# A minibinder against a fungal AP complex sigma subunit

The surface covered by this binder, on the sigma subunit of a fungal AP complex, had two parts. One was a largely helical patch presenting a leucine, two phenylalanines and a tyrosine among polar neighbours. Beside it ran a strand and loop offering basic side chains and backbone groups for hydrogen bonding. The binder was a 92-residue protein with four helices.

Target sequence: MSKIKYLLLLSRQGKVRLIRWYRSYDQREKALILREITTTVLSRKPRMCNILEYQDHKIVYKRYASLFFICGISPEDNELLTLEIIHRFVESMDRYFGNVCELDIIFNFSRAYNILDELIMCDGAFVESSKTSILTSMAIMDSVESNDSLEKVLS

Starting binder sequence: SLSEAERLARNRKIYDKYTGYLKEGEKDIKKFGDPKLSAAFAKVKEKAEKILEDIKGKALTEKEVKEFYDKLSGMNEDPDELLRYLNELMNQ

Predicted complex (target, then binder):
């Protein structure tokens, strides 16, 4: 069973677009992790392995368009499962936003975080949910915020 | 290749999408009740609205659409400040 330590989205320029910490890190640890990951991942050539060692854990990353998706996992955790989690996050955002891009995350960050939280629990455990289930949850949240009736959204 | 009418319709969809995002983002930010977050979002909104006004009602070419997205993505430090405050709040 994999538990993600953190999930990070970086732009090509090294700007943090989204971050979730699933483990307790103090501010010094967070700053160091962000700086080291940014430096290391952005300096890697496209042909290099998407998995690297960092201190006491592994970093799994994948580029989708202009964004780097980066996860910290335990040494015993499955890298392929982690890449599947990243892929599912991208797919869920793509279906929700319609051809997701960096701007969708910047300008509609609340929905990007909500989608992530439907996939990964607060302790970093992956939730085995369908993309349809996630989109249904997002549609319900949208209708509540616009004061639409719940019956209208579900029908 | 797209006609002028088709390019105009595409640009209207782009304009409506991002103006809608700014409106909904402002509502989301207000729910936090945090003056620093609101001020940071207001800076992003103001810059984005200037860029959006430049394309309003125009039939942009493919090159001009790409330039618009580059301009919007390349807004300077304001999105970073917003995201820094937001990322802190989302991880408390």

All structures were computed, and every verdict on binding came from a predicted score for the interface, not from measurement. Each design was made from, and compared with, the best one so far, called the baseline. Mutations always refer to the binder.

## N76->D

With N76->D, the design ranked better than the starting binder. The asparagine, in helix 4, had no lasting partner on the target, whereas the aspartate formed a salt bridge with target R17. Binder D80 gave up its own bridge to that arginine, so the gain may have reflected a better-placed charge pair. This design became the baseline.

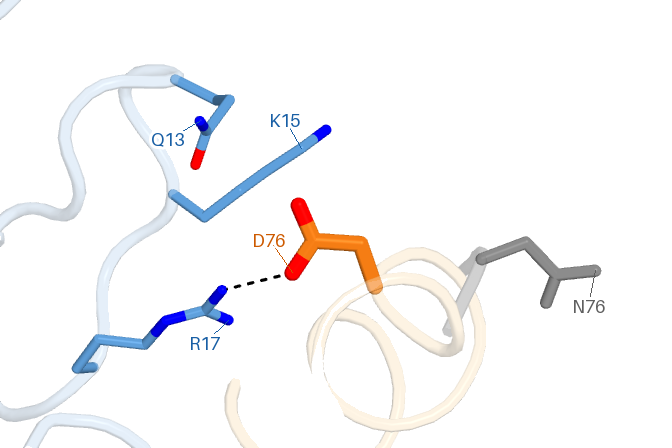
N76->D beside target Q13, K15 and R17, with the old side chain in gray, the new one in orange and target residues in blue. Dashes in these pictures mark polar contacts in a single prediction; the text counts only contacts that most of the models share.

## L83->M

L83->M brought a predicted loss. Both side chains lay against target R17 from helix 4, and the design even recovered two contacts, binder V44 with target F107 and the bridge from binder D80 to R17. The contacts therefore did not explain the result, although methionine's flexibility may have carried a cost. Leucine stayed.

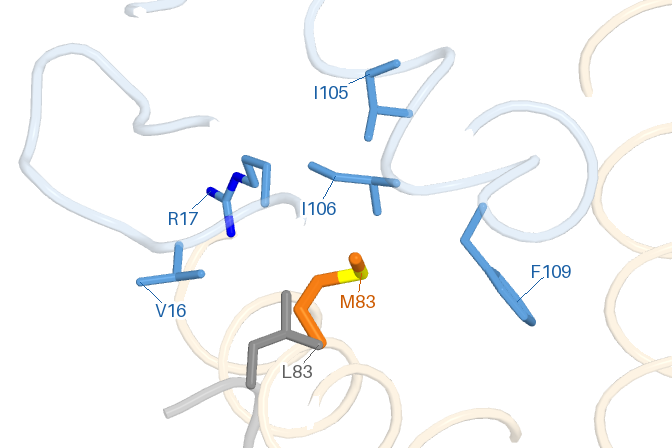
L83->M with target V16, R17, I105, I106 and F109.

## L72->I

Computed binding went down with L72->I. From helix 3, the leucine had rested against target L103 and F107, but the mutant could not be placed reliably on the target, leaving its contacts unknown. Isoleucine branches next to the backbone and may have fitted this helical site less well. The baseline was unchanged.

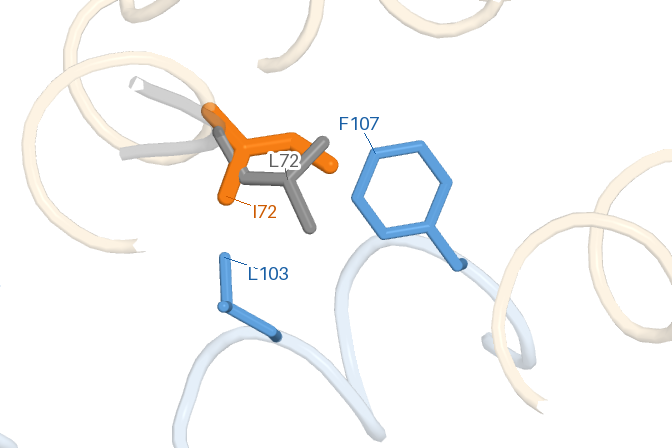
L72->I with target L103 and F107.

## I14->L + A48->M

The design carrying I14->L + A48->M was superior by the score. Position 14, in helix 1, made no stable target contact in either form. Position 48, in helix 2, met target F107 before and after, and the longer methionine plausibly enclosed the ring more fully. Binder V44 also gained contact with F107 while binder L22 lost it. The mutations were not tested separately, and both were carried forward.

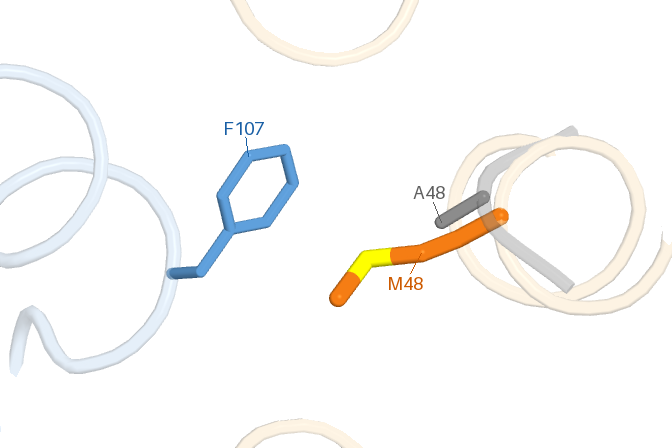
A48->M beside target F107.

## V44->I + M48->L

V44->I + M48->L produced a large predicted loss and was discarded. Both helix 2 positions remained hydrophobic and still touched target F107. Elsewhere, target F109 lost binder L83 and gained binder D28, and binder D76 came near the like charge of target E102. Altered shapes around F107 may have shifted the fit, but neither mutation could be blamed alone.

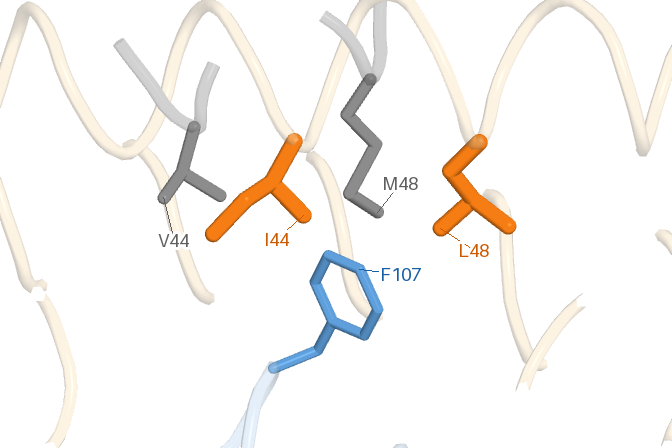
V44->I + M48->L beside target F107.

## S73->D

By the model, S73->D made the design far less likely to bind. Serine and aspartate alike only grazed target L103 from helix 3, and the one new contact joined binder M90 to target R20. A charge near a hydrophobic patch can be costly, but these contacts did not account for so large a drop. Serine was retained.

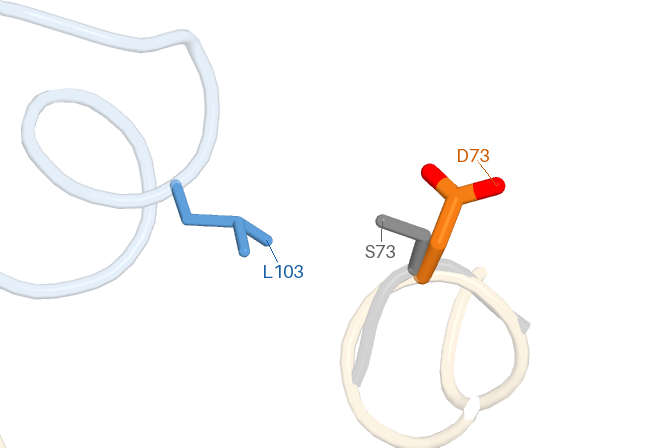
S73->D beside target L103.

## P79->Y + L89->K

P79->Y + L89->K, both in helix 4, gave a predicted gain. The proline had only brushed target I106 and F107, whereas the tyrosine lay against both and reached L103 as well. Position 89 had no settled target contact either way. Among other shifts, binder L22 returned to F107 and binder L83 left target I106 and F109. An aromatic ring spanning three hydrophobic residues was an appealing explanation, though its effect was not isolated. Both mutations entered the baseline.

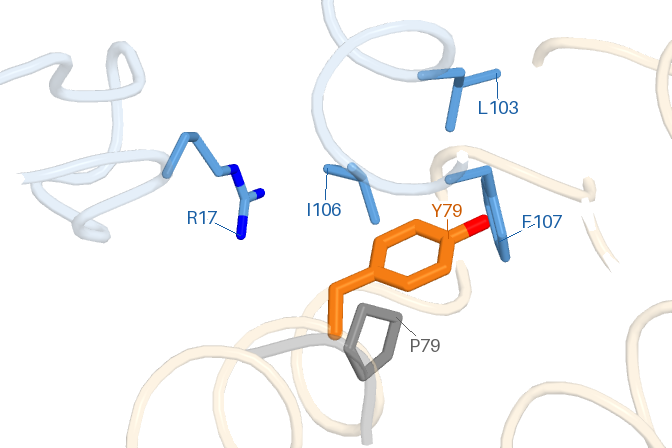
P79->Y with target R17, L103, I106 and F107.

## D76->Y + Y79->Q

The combination D76->Y + Y79->Q ranked worse. Tyrosine at 76 still leaned on target R17 but could not form the salt bridge, and glutamine at 79 kept none of the contacts with target L103, I106 and F107. Removing the negative charge near target E102 apparently did not make up for these losses. Neither mutation was kept.

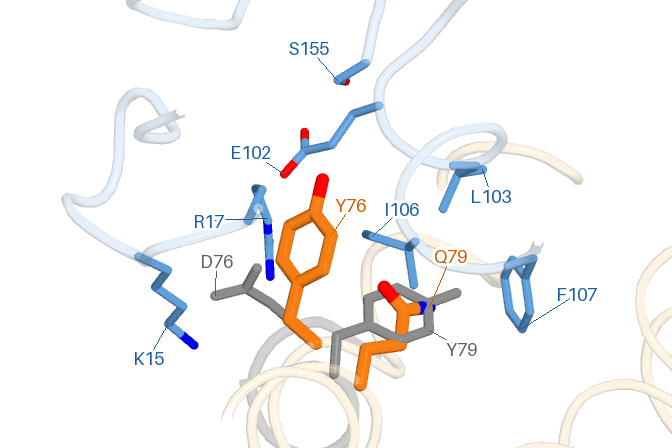
D76->Y + Y79->Q with target residues including R17, E102, L103, I106 and F107.

## S73->D on the later baseline

Applied to the baseline that now held Y79 and K89, S73->D left computed binding about the same. Neither serine nor aspartate maintained a target contact here. The contrast with the earlier large loss suggested that the cost of this mutation depended on the surrounding sequence. It was not adopted.

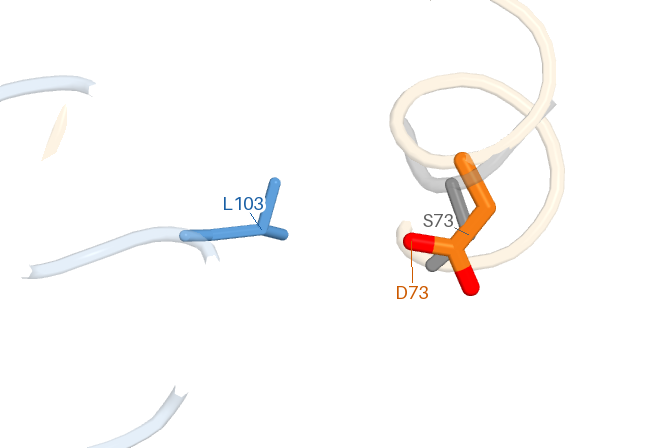
S73->D shown with target L103.

## L83->M + L86->Y

L83->M + L86->Y proved inferior by the score. In helix 4, residue 83 moved from target R17 to F109, while the tyrosine at 86 kept F109 and added target S110 and Y113. Binder L22 lost touch with target F107. Because methionine at 83 had already ranked worse alone, the loss could not be assigned to the bulkier tyrosine. Both leucines remained.

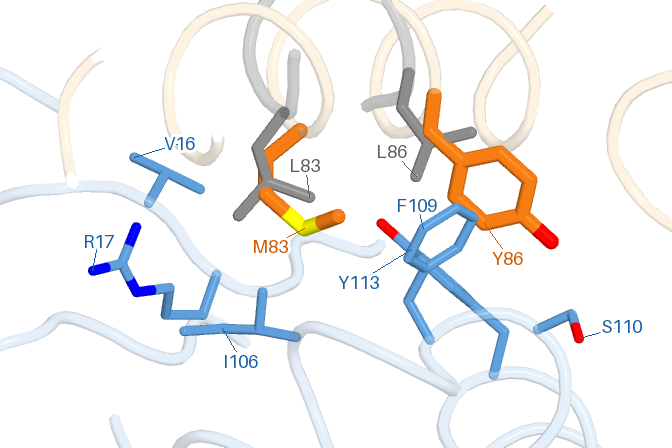
L83->M + L86->Y with target residues including R17, F109, S110 and Y113.

## G25->M

Computed binding went up with G25->M. The glycine, in helix 1, had scarcely reached target F107, but the methionine touched both F107 and F109. A flexible nonpolar chain probably filled space beside the two rings, and replacing glycine may also have steadied the helix. The design became the baseline, despite losing binder I29's contact with F109 and binder D80's salt bridge to target K15.

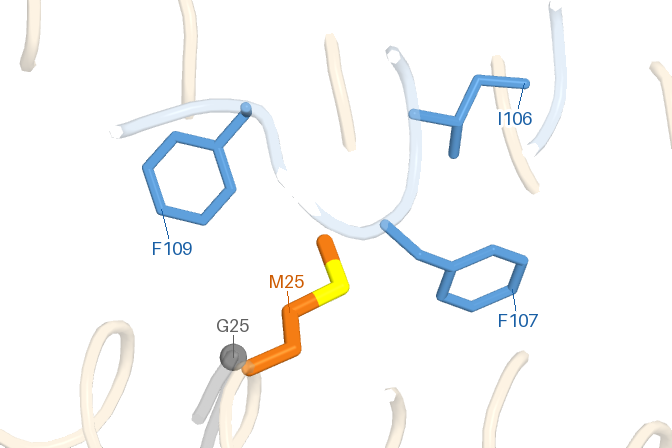
G25->M with target I106, F107 and F109.

## K13->R + I55->V + E77->P

K13->R + I55->V + E77->P ranked about level with the baseline. Positions 13 and 55, in helices 1 and 2, had no regular target partner before or after. Proline at 77, in helix 4, removed a salt bridge to target K15, but binder D80 regained one to the same lysine, which may have compensated. None of the three was carried forward.

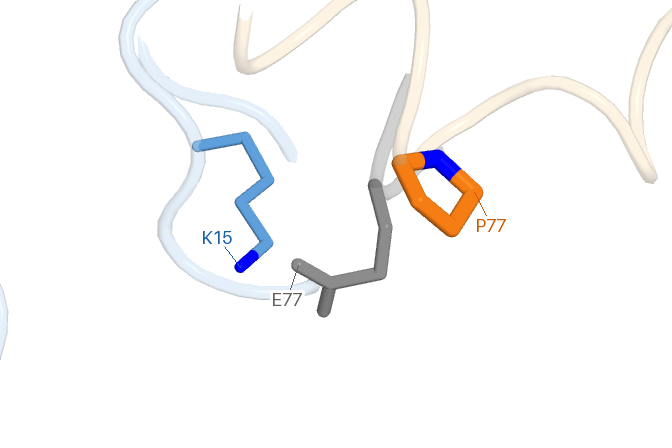
E77->P beside target K15.

## Y18->Q + D28->E + L72->F

With Y18->Q + D28->E + L72->F, the design ranked far worse. In helix 1, glutamine lost the tyrosine's contact with target L103. Glutamate at 28 kept the contact with target F109 and the hydrogen bond to S110, but approached the acidic target E145. Phenylalanine at 72 still met L103. Lost hydrophobic cover, charge repulsion and crowding were all possible causes, and the baseline stood.

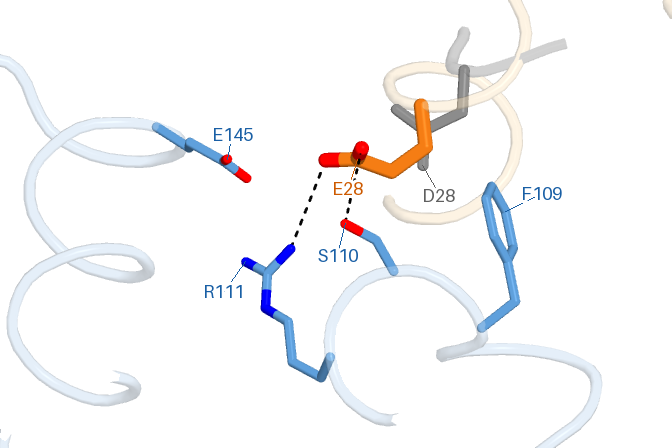
D28->E with target F109, S110, R111 and E145.

## D76->N + L83->F

D76->N + L83->F made little difference to the score. Asparagine gave up the salt bridge to target R17 but also removed the like charge near target E102. Phenylalanine kept the leucine's contacts with target R17 and I106 and added F109, while binder D80 again paired with target K15. Gains and losses may have cancelled, and the pair was not kept.

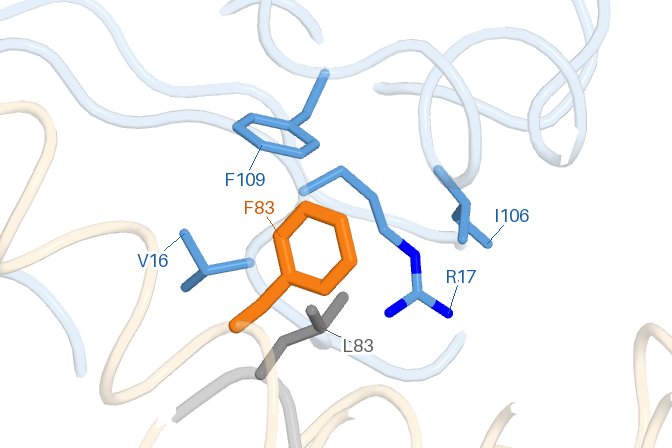
L83->F with target V16, R17, I106 and F109.

## V44->E + M90->W

Computed binding fell steeply with V44->E + M90->W. Glutamate lost the valine's contact with target F107, as might be expected of a charged group at a nonpolar site. Tryptophan, in helix 4, preserved the backbone hydrogen bond to target R20 and the contacts with F109 and Y113, adding S110. Binder D76 and E77 lost their bridges to target R17 and K15. Either mutation could have disturbed the fit, and both were dropped.

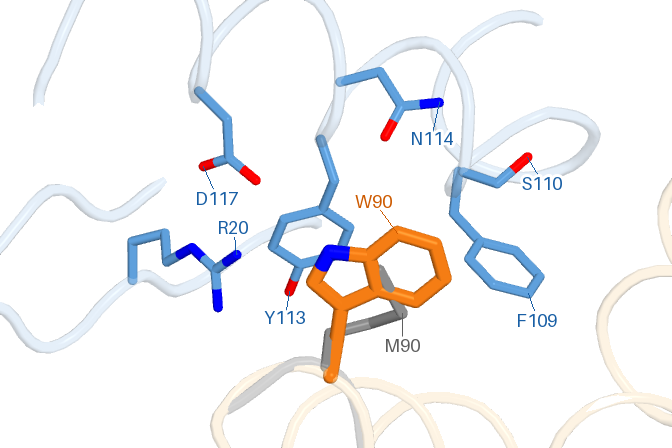
M90->W with target residues including R20, F109, S110 and Y113.

## N11->S + D28->E + L72->A

N11->S + D28->E + L72->A was more likely to bind, by the model, and became the baseline. Position 11, in helix 1, had no persistent target contact in either form. Glutamate at 28 stayed against target F109 but lost the hydrogen bond to S110, and alanine at 72 still touched target L103. The contacts offered no clear reason for the gain, though a small, helix-favouring alanine may have eased packing. D28->E had now appeared in both a gain and a large loss, so its own effect remained unresolved.

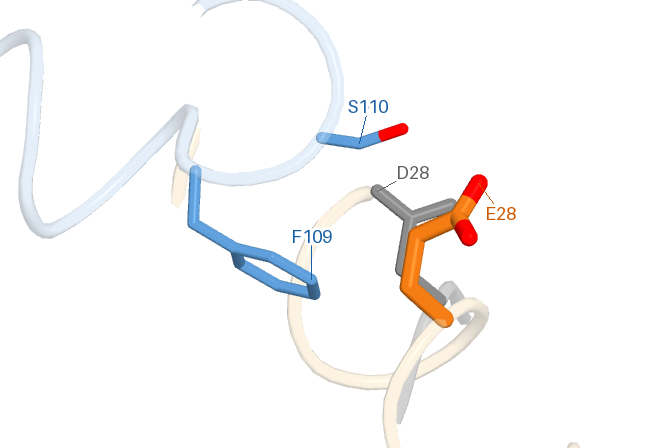
D28->E with target F109 and S110.

## S73->V + D80->N + L86->Q

A predicted loss followed S73->V + D80->N + L86->Q. Valine made fuller contact with target L103 than serine had, but binder Y79 lost that residue. Asparagine at 80 only skimmed target K15, where the aspartate had offered an opposite charge. Glutamine at 86 set a polar side chain against target F109, and binder E28 left that ring for a hydrogen bond to target S110. Any of these changes might have contributed, and the baseline was retained.

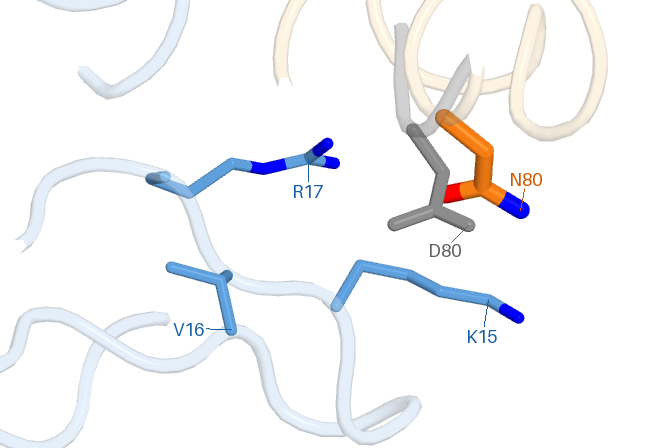
D80->N with target K15, V16 and R17.

## The final design

The best design overall was the one produced by N11->S + D28->E + L72->A, which also inherited I14->L + G25->M + A48->M + N76->D + P79->Y + L89->K. It ranked far better than the start, and its interface was predicted with confidence.

Final binder sequence: SLSEAERLARSRKLYDKYTGYLKEMEKEIKKFGDPKLSAAFAKVKEKMEKILEDIKGKALTEKEVKEFYDKASGMDEDYDELLRYLNEKMNQ

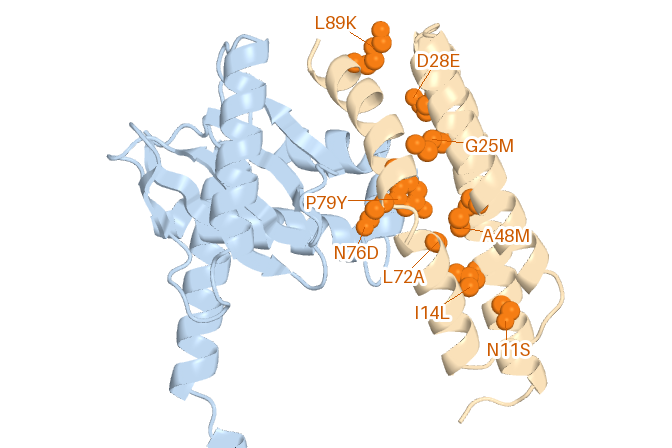
The whole final complex, with the target in pale blue, the binder in pale orange and side chains that differ from the start as orange spheres.

## What this target wants from a binder

The predictions favoured a hydrophobic enclosure for target F107, built from binder Y18, Y21, L22, M25, V44, M48 and Y79. Binder Y18, Y69, A72 and Y79 covered target L103, while binder M25, E28, L86 and M90 lay against target F109. Methionine at 25, reaching both phenylalanines, was a predicted gain by itself. Methionine at 48, tyrosine at 79 and alanine at 72 were favoured only as parts of combinations.

Around this core, the predictions favoured matching polar groups, most clearly an aspartate at binder position 76 facing target R17. Binder K17 and Y21 paired with target D104, and binder N87 hydrogen-bonded to target Y113. Binder M90 and N91 made hydrogen bonds along the target strand from I19 to W21. Apart from the D76 bridge, these polar links were present from the start, and their individual worth went untested.

The changes to avoid, by the model, were isoleucine at binder position 72, methionine at 83 and aspartate at 73, which was neutral at best. Combinations that put polar side chains at 18, 44, 79 or 86, or reshaped 44 and 48 together, also ranked worse. The favoured binder offered nonpolar side chains of the particular shapes that suited the target's hydrophobic patch, with acidic residues facing the basic strand and loop beside it.